The target is the bacterial RNA-binding protein KhpA: MKPLLEHMVKALVDHPDEIQVKEVIEGQTLRLQLFVHTDDIGKVIGKQGKTARAIRTVLSAAPSPHKRVQLDIME

The starting binder is an antibody Fv with a heavy and a light variable domain: VH: QVQLVQSGAEVKKPGSSVKVSCKASGYTFTSSSIHWVRQAPGQGLEWIGVIYPNDYASAYNQKFKGRATITADKSTSTAYMELSSLRSEDTAVYYCARRDYSRYPRERYEVVWGQGTLVTVSS VL: QIQLTQSPSSLSASVGDRVTITCSASSSVYYMYWYQQKPGKAPKAWIYKTSNLASGVPSRFSGSGSGTDYTLTISSLQPEDFATYYCQQSDLTTSTFGGGTKVEIK

Predicted complex (target, then binder):
């Protein structure tokens, strides 16, 4: 999950070297904490949140040992 | 000397729209998000949404989706919040706020608020 | 979607009292943020990322918590602390405020 998220986000941002992903397991949910350069937060969200929605759709479709995968875009 | 200056108070009829402006100065406009928050008389704070001016990305409180539109103009360093289909319960002070978090050279967290814009919705 | 429930909604206390305000989230959050607001004024950032005091906030204030349960504590209440305090979750792309806790003079 972490490499998949990093791969997608690297294609979207101007500062790919500032990407950090932390995995947090909470019950049956894997929470992916995404940190990006402050100038890139809007690129990950997209107009009307469309880009973030697309990323979450890909993550939900990917194979996972966890029951749920949740993306948290951190400021 | 970060400053957010909002447009003046407005009186509106039910069913109409209002557009509140928030002009930013004293920092690089595209480097920070602008949040919109309202407070009805005697009530608590209610988050409306955010804009990231660099990319015009936005997100909204679900309560306001379909009625609120948050925009920005890089050339004038101004953010806008438009609320349509106004009702009497939309009477509130509307604030814009810049959320500033920096880790370097030392950790710093600051929120700069506009002065607020009273919007009154009455028949 | 996260709901924040503050308790109590109001309280009366005397100068010198220890005051504790709670904020419960409907699901786990990473950090809690707190604001102080006095009548007729915009809110002020007070505590960020659960336990860090904003610039100029006196050391008698502290924040703690994790998961769903967070607190703001004033160790010895002072006259200037009579205000309304709001919690906020703000570490996601959307945000929510708690309903507020009004701290009044007894």
């Amino acid at each position: 999950m972490k490499p998949l998220l990093e791969h997608m986000v690297k294609a979207l941002v101007d500062h790919p070297d500032e990407i950090q992903v932390k995995e947090v397991i909470e019950g049956q949910t894997l929470r992916l904490q995404l940190f990006v350069h402050t100038d890139d937060i809007g690129k990950v969200i997209g107009k009307q949140g469309k880009t973030a929605r697309a990323i979450r759709t890909v993550l939900s479709a990917a194979p996972s040992p966890h029951k749920r995968v949740q993306l948290d875009i951190m400021e | 000397q970060v400053q957010l200056v909002q447009s003046g108070a407005e009186v509106k009829k039910p069913g109409s729209s209002v557009k509140v402006s928030c002009k930013a100065s004293g920092y690089t406009f595209t480097s920070s998000s602008i949040h919109w928050v309202r407070q009805a008389p005697g009530q608590g704070l209610e988050w409306i949404g955010v804009i990231y001016p660099n990319d015009y990305a936005s997100a909204y409180n679900q309560k306001f989706k379909g009625r609120a539109t948050i925009t920005a103009d890089k050339s004038t360093s101004t953010a806008y919040m438009e609320l349509s289909s106004l009702r009497s319960e939309d009477t509130a002070v509307y604030y814009c706020a810049r959320r500033d978090y920096s880790r370097y050279p030392r950790e710093r967290y600051e929120v700069v608020w506009g002065q607020g814009t009273l919007v009154t919705v009455s028949s | 979607q996260i709901q924040l429930t503050q308790s109590p909604s109001s309280l009366s206390a005397s100068v010198g009292d220890r005051v504790t305000i709670t904020c419960s989230a409907s699901s786990s959050v990473y950090y809690m943020y707190w604001y102080q607001q006095k009548p007729g004024k915009a809110p002020k950032a007070w505590i960020y990322k659960t336990s860090n005091l904003a610039s100029g906030v006196p050391s008698r204030f502290s924040g703690s918590g994790s998961g769903t349960d967070y607190t703001l504590t004033i160790s010895s209440l002072q006259p200037e602390d009579f205000a309304t305090y709001y919690c906020q979750q703000s570490d996601l792309t959307t945000s929510t405020f708690g309903g507020g806790t009004k701290v009044e003079i007894k």

Residues are numbered sequentially along each chain, not by an antibody convention. Every structure and binding outcome described here is computed, and none has been measured.

The site has a helical side and a strand side. On the first, target I41, G42 and I45 form a nonpolar patch beside the charged D39 and K43, followed by a loop from G46 to G49. On the second lie target V24, R31, Q33, F35 and D72 to M74, with the acidic E75 ending the chain. In the starting design, heavy Y52, D55 and A57 of CDR-H2 cover the helical side, and heavy R99 forms a salt bridge with target E75. Light Y30, D91 and L92 rest on the strands.

Each step is compared with the parent, meaning the best design so far. The first substitution is heavy N54K in CDR-H2, and predicted affinity increases. The asparagine only grazes target D39 and K43, whereas the lysine forms a salt bridge with D39 and a hydrogen bond to its backbone. A long, positive side chain probably suits this acidic edge of the helix. Heavy Y101 also comes to lie against target E75. This variant becomes the parent.

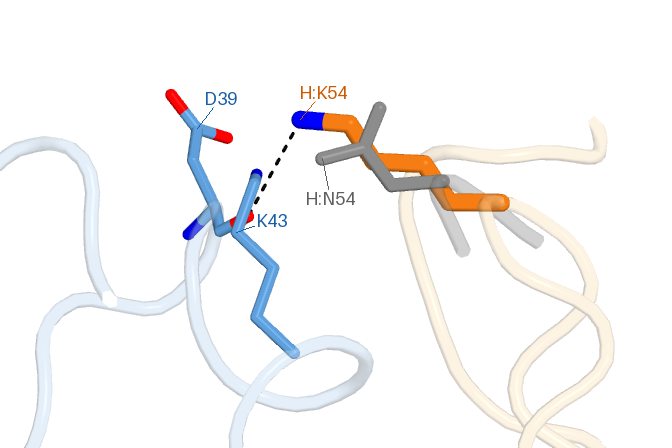
Heavy N54K beside target D39 and K43, with the old side chain gray, the new one orange and target residues blue. Here and below, any dashes link polar atoms that lie close in one sampled model; a bond that most other predictions lack is treated as absent in the text.

Light Y30W, in CDR-L1, leaves predicted affinity about the same. The tyrosine hydrogen-bonds to target K22 and lies against Q33, F35 and M74. The tryptophan keeps Q33 and M74 but exchanges the others for V24, R31 and D72, with a hydrogen bond to D72. The gains and losses appear to cancel, and the parent stays as it is.

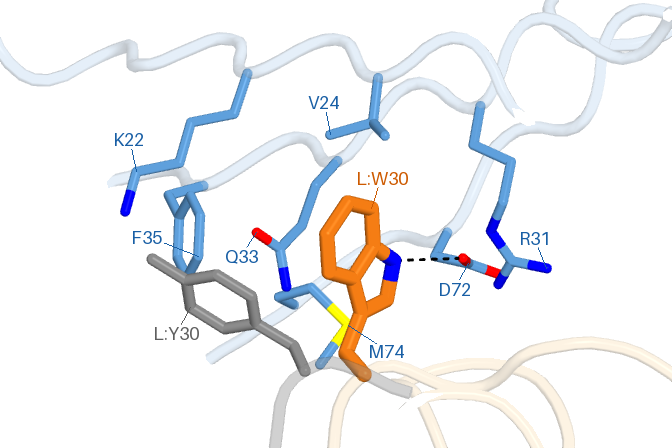
Light Y30W among target K22, V24, R31, Q33, F35, D72 and M74.

In CDR-H3, heavy S102I is predicted to weaken binding. Neither residue makes a lasting contact with the target, so there is no direct explanation. Neighboring heavy Y101 does lose its contact with target E75, which suggests that the branched, nonpolar side chain disturbs the loop. The serine is retained.

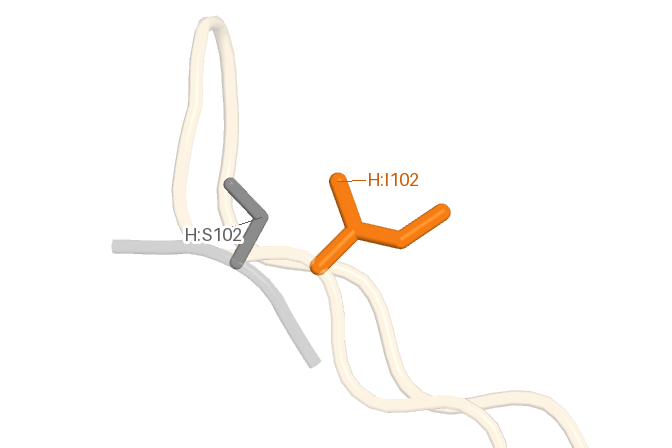
Heavy S102I, with no target residue near enough to be drawn.

The next step combines heavy S32Y in CDR-H1 with light Y30W, and predicted affinity increases. Heavy position 32 has no stable target contact before or after. The light tryptophan lies on target V24, Q33 and M74, while heavy Y101 moves from target E75 to T38 and I41. Because light Y30W alone makes little difference in the same parent, heavy Y32 seems to matter, either by itself or together with the tryptophan, perhaps by positioning CDR-H3. Both substitutions are carried forward.

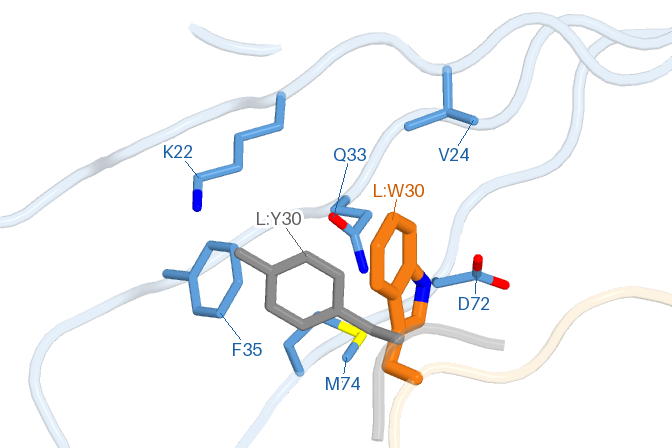
Light Y30W with target K22, V24, Q33, F35, D72 and M74.

With heavy A57S and S58T together in CDR-H2, predicted affinity decreases sharply. Heavy A57 sits against target G42, I45 and G46, and the serine loses G42. Heavy S58 makes backbone-to-backbone hydrogen bonds with target G46 and G49, and the threonine loses the bond to G46. Glycines let another chain approach very closely, so a little extra bulk or polarity may spoil the fit. The effects of the two substitutions cannot be separated, and neither is kept.

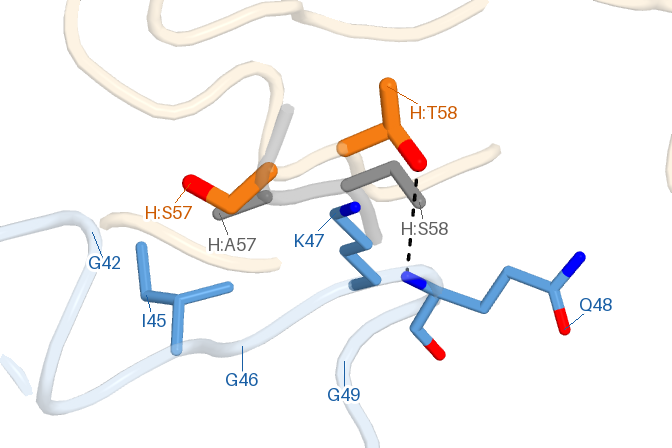
Heavy A57S and S58T against target G42 and the stretch from I45 to G49.

Heavy R103Y, in CDR-H3, is predicted to weaken binding. Like the arginine, the tyrosine hydrogen-bonds to target Q20 and touches F35 and E75, so its contacts do not explain the result. One possibility is that a positive charge is useful near the acidic target E18 and E75. The parent keeps its arginine.

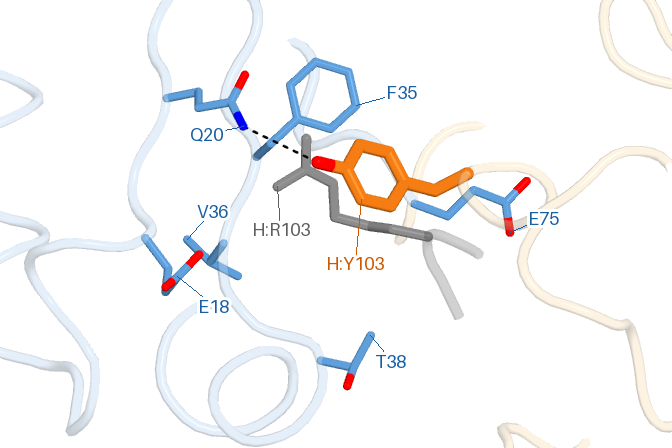
Heavy R103Y near target E18, Q20, F35 and E75.

For light S90N in CDR-L3, predicted affinity decreases. Both side chains only brush target E75. Elsewhere the heavy chain gains hydrogen bonds to the target backbone, while heavy Y56 parts from target K47. These mixed changes offer no clear cause, and the substitution is set aside.

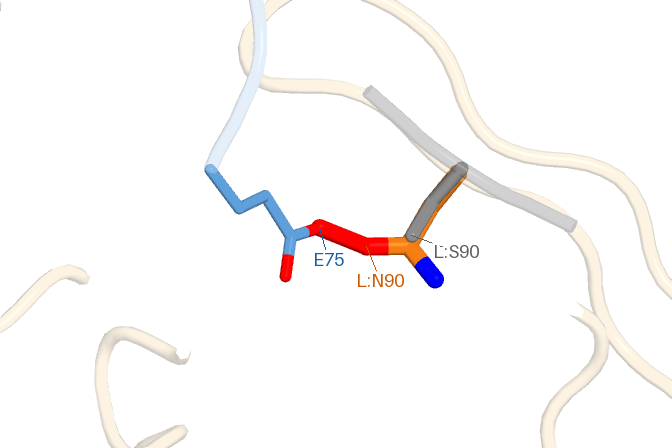
Light S90N next to target E75.

Pairing heavy R103Y with light W30L is predicted to weaken binding. Here the heavy tyrosine keeps target F35 but loses Q20 and E75. The light leucine still meets target Q33 and M74 but no longer reaches V24, and light Y33 loses a hydrogen bond to target E75. Heavy R103Y is already unfavorable alone, so this step does not establish what the leucine contributes. The parent is unchanged.

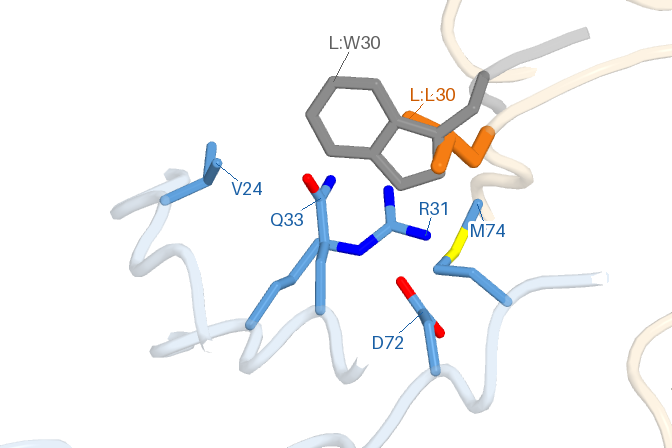
Light W30L with target V24, R31, Q33, D72 and M74.

Heavy A57Y brings a large decrease in predicted affinity. The tyrosine touches target G42, G46 and K47, giving up the alanine's contact with I45, and the antibody shifts on the target. Heavy S58 loses its hydrogen bonds to target G46 and Q48, and heavy K54 ends up near the like charge of target K43. The ring probably cannot fit where the methyl group does, in keeping with the earlier step that placed serine here. Alanine stays.

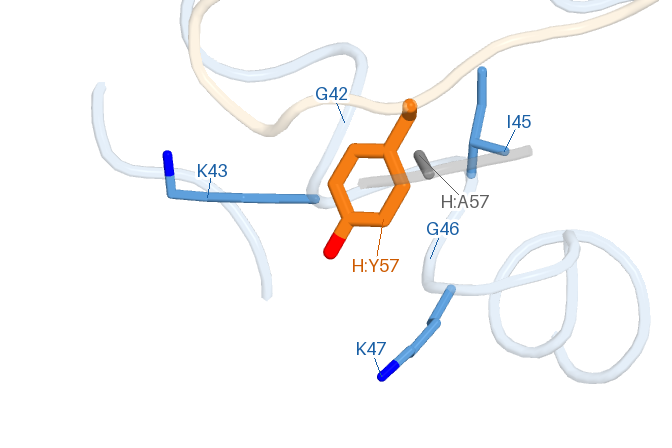
Heavy A57Y against target G42, K43, I45, G46 and K47.

The substitutions heavy Y56G and R103G, made together, are predicted to weaken binding greatly. Heavy Y56 leans on target K47, which the glycine hardly reaches. At heavy position 103, the hydrogen bond to target Q20 and the packing against F35 and E75 give way to a backbone hydrogen bond with E75. Glycine removes contact surface and also loosens loops, and either effect could be at work at either position. The pair is not carried forward.

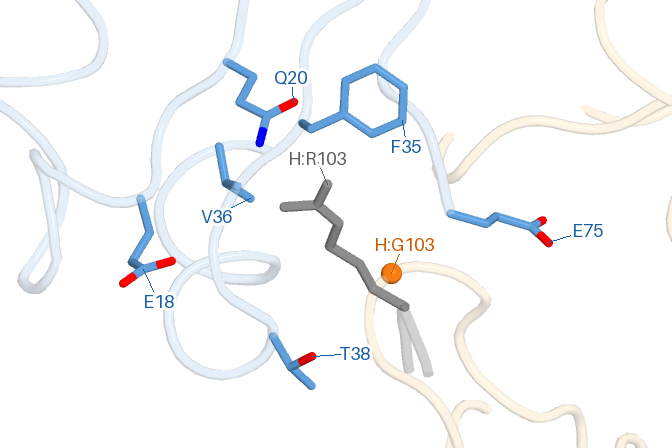
Heavy R103G near target E18, Q20, F35 and E75.

When the substitution is heavy Y52R, predicted affinity decreases steeply. The tyrosine covers target I41 and I45, the nonpolar center of the helical side. The arginine variant cannot be placed reliably on the target, so its contacts are unknown. A reasonable inference is that a flexible, charged side chain is a poor substitute for an aromatic ring over isoleucines. The parent retains the tyrosine.

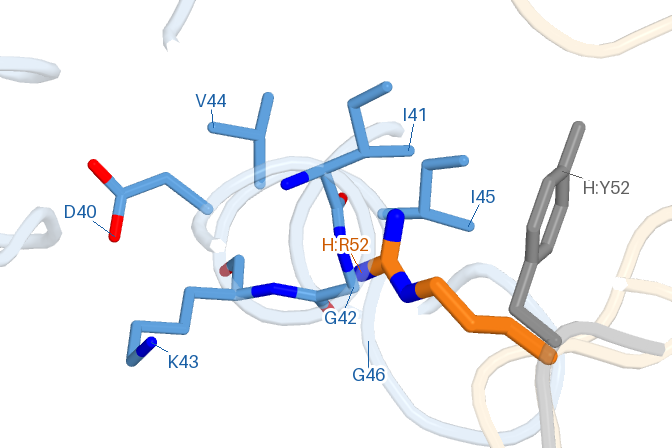
Heavy Y52R laid onto the parent's pose, with target D40 to G46, including I41 and I45.

Heavy Y56W is predicted to weaken binding. Although larger, the tryptophan only skims target K47, against which the tyrosine rests. Heavy D55 gains a salt bridge with target K43, but light Y33 loses its hydrogen bond to target E75. Since both glycine and tryptophan fail to maintain the K47 contact, shape may matter more than size here. The substitution is dropped.

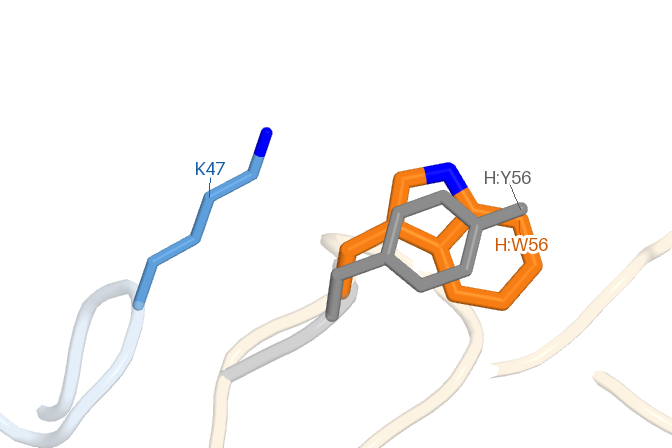
Heavy Y56W beside target K47.

In CDR-H1, heavy S33L is predicted to strengthen binding. The serine has no persistent target contact, while the leucine lightly touches target I41, I45 and E75. Heavy Y52 trades target I45 for G42 and gains a hydrogen bond to the backbone of T38, and heavy S58 adds a backbone hydrogen bond with target Q48. The leucine may therefore act by filling space beside the nonpolar patch and settling CDR-H2. Heavy Y56 leaves target K47 and light W30 leaves target M74, so neither contact seems indispensable. This variant is the new parent.

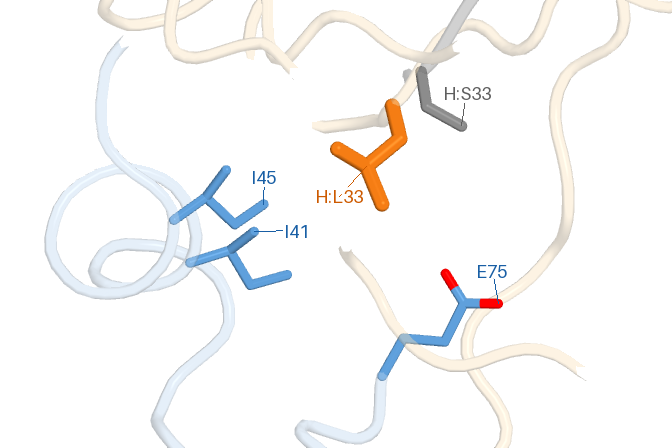
Heavy S33L facing target I41, I45 and E75.

With light W30L now made alone, predicted affinity decreases. In this parent the tryptophan spreads across target K22, V24, R31, L32, Q33 and D72 and hydrogen-bonds to D72. The leucine retains only Q33, and heavy R103 and Y104 lose their hydrogen bonds to target E18. Tyrosine and tryptophan perform similarly in the earlier comparison, so this strand surface appears to prefer a broad aromatic ring. Tryptophan remains.

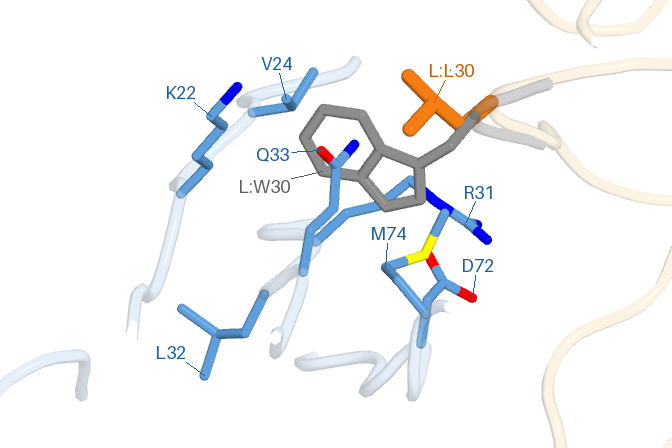
Light W30L over target K22, V24, R31, L32, Q33, D72 and M74.

Heavy K54Y is predicted to weaken binding. The salt bridge with target D39 disappears, and the tyrosine makes only glancing contact there. Both neutral residues tried at this position, asparagine and tyrosine, rank below lysine, which points to charge pairing as the useful feature. The lysine is kept.

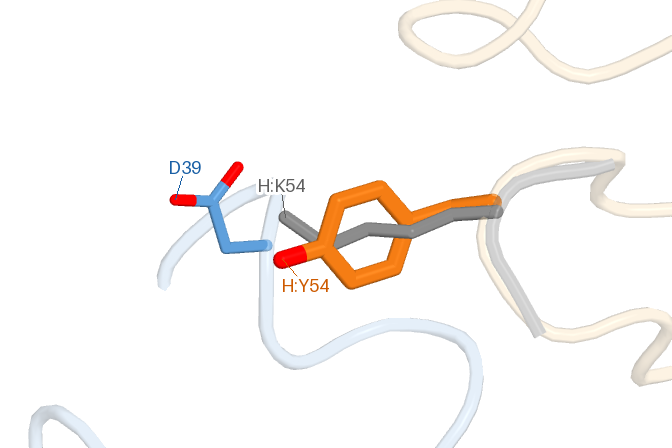
Heavy K54Y next to target D39.

Predicted affinity decreases with heavy L33N. The asparagine loses the leucine's slight contacts with target I41, I45 and E75. The accompanying changes in CDR-H2 also reverse: heavy Y52 returns to target I45 from T38 and G42, and heavy S58 loses the added backbone bond with target Q48. Serine and asparagine are both polar, which supports the idea that nonpolar bulk here helps seat the neighboring loop. Leucine stays in the parent.

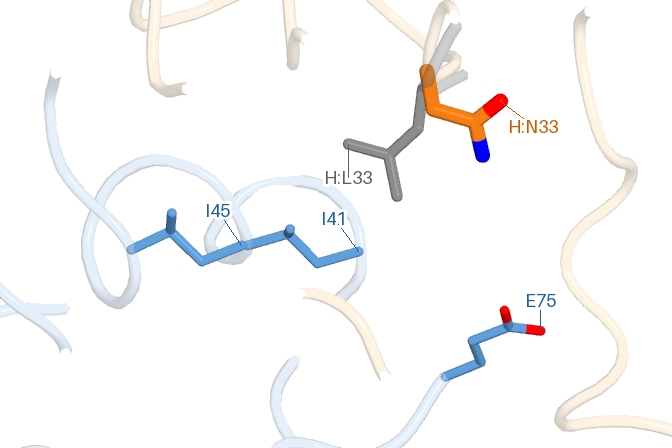
Heavy L33N facing target I41, I45 and E75.

After heavy S58G, predicted affinity is essentially unchanged. The glycine keeps the backbone hydrogen bonds with target G46, Q48 and G49, losing the one that the serine's hydroxyl makes to Q48. This position seems to work mainly through its backbone, whose pairing is partly lost in the earlier variant containing threonine. The parent is not replaced.

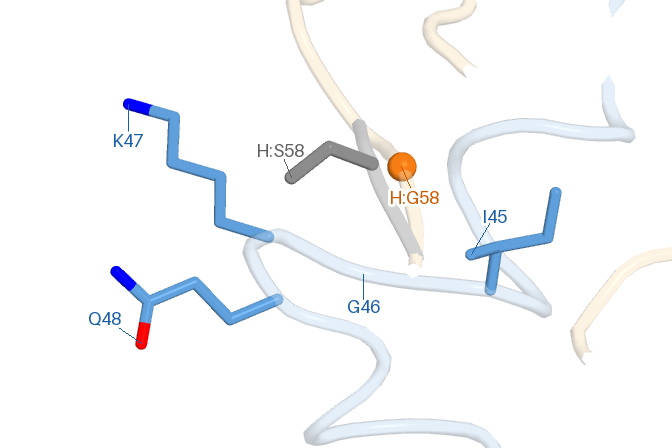
Heavy S58G alongside target I45, G46, K47 and Q48.

The best design overall carries heavy S32Y, S33L and N54K with light Y30W. It is predicted to bind much more strongly than the starting design, and its interface is modelled with confidence.

Its sequence is: VH: QVQLVQSGAEVKKPGSSVKVSCKASGYTFTSYLIHWVRQAPGQGLEWIGVIYPKDYASAYNQKFKGRATITADKSTSTAYMELSSLRSEDTAVYYCARRDYSRYPRERYEVVWGQGTLVTVSS VL: QIQLTQSPSSLSASVGDRVTITCSASSSVWYMYWYQQKPGKAPKAWIYKTSNLASGVPSRFSGSGSGTDYTLTISSLQPEDFATYYCQQSDLTTSTFGGGTKVEIK

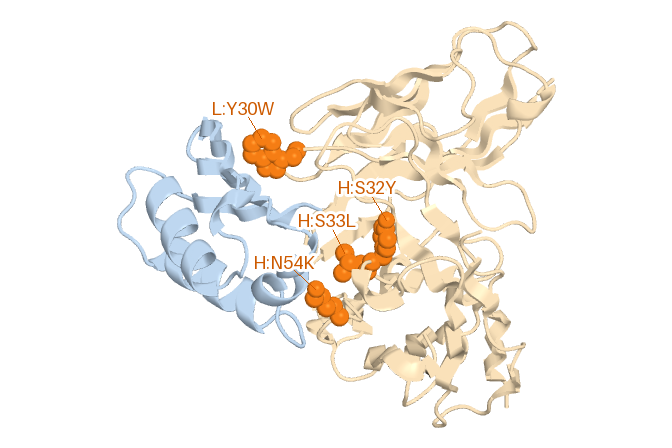
The whole final complex, with the target pale blue, the binder pale orange and the side chains that differ from the start as orange spheres.

On the helical side of KhpA, the predictions favor a closely fitted CDR-H2. That means an aromatic ring at heavy 52 over target I41 and G42, a positive charge at heavy 54 for target D39, and a small alanine at heavy 57, with the backbone of heavy 58 free to pair with the target loop from G46 to G49. Tyrosine is preferred at heavy 56, and leucine at heavy 33 appears to support this arrangement. Heavy Y32 is favored in combination with light W30, despite having no steady contact of its own.

On the strand side, they favor a broad aromatic residue at light 30 and arginine at heavy 103 near target E18, F35 and E75. In the final model, heavy R99 and Y101 also engage target E75, and light D91, L92 and T93 span target I45, R56 and D72 to E75, although no step tests those positions.

The changes most strongly disfavored are arginine at heavy 52, added bulk at heavy 57 alone or together with 58, and glycines at both heavy 56 and 103. Smaller predicted penalties follow a neutral residue at heavy 54, a polar one at heavy 33 or leucine at light 30. The same holds for isoleucine at heavy 102 and asparagine at light 90, so a position that scarcely meets the target is not necessarily free to change.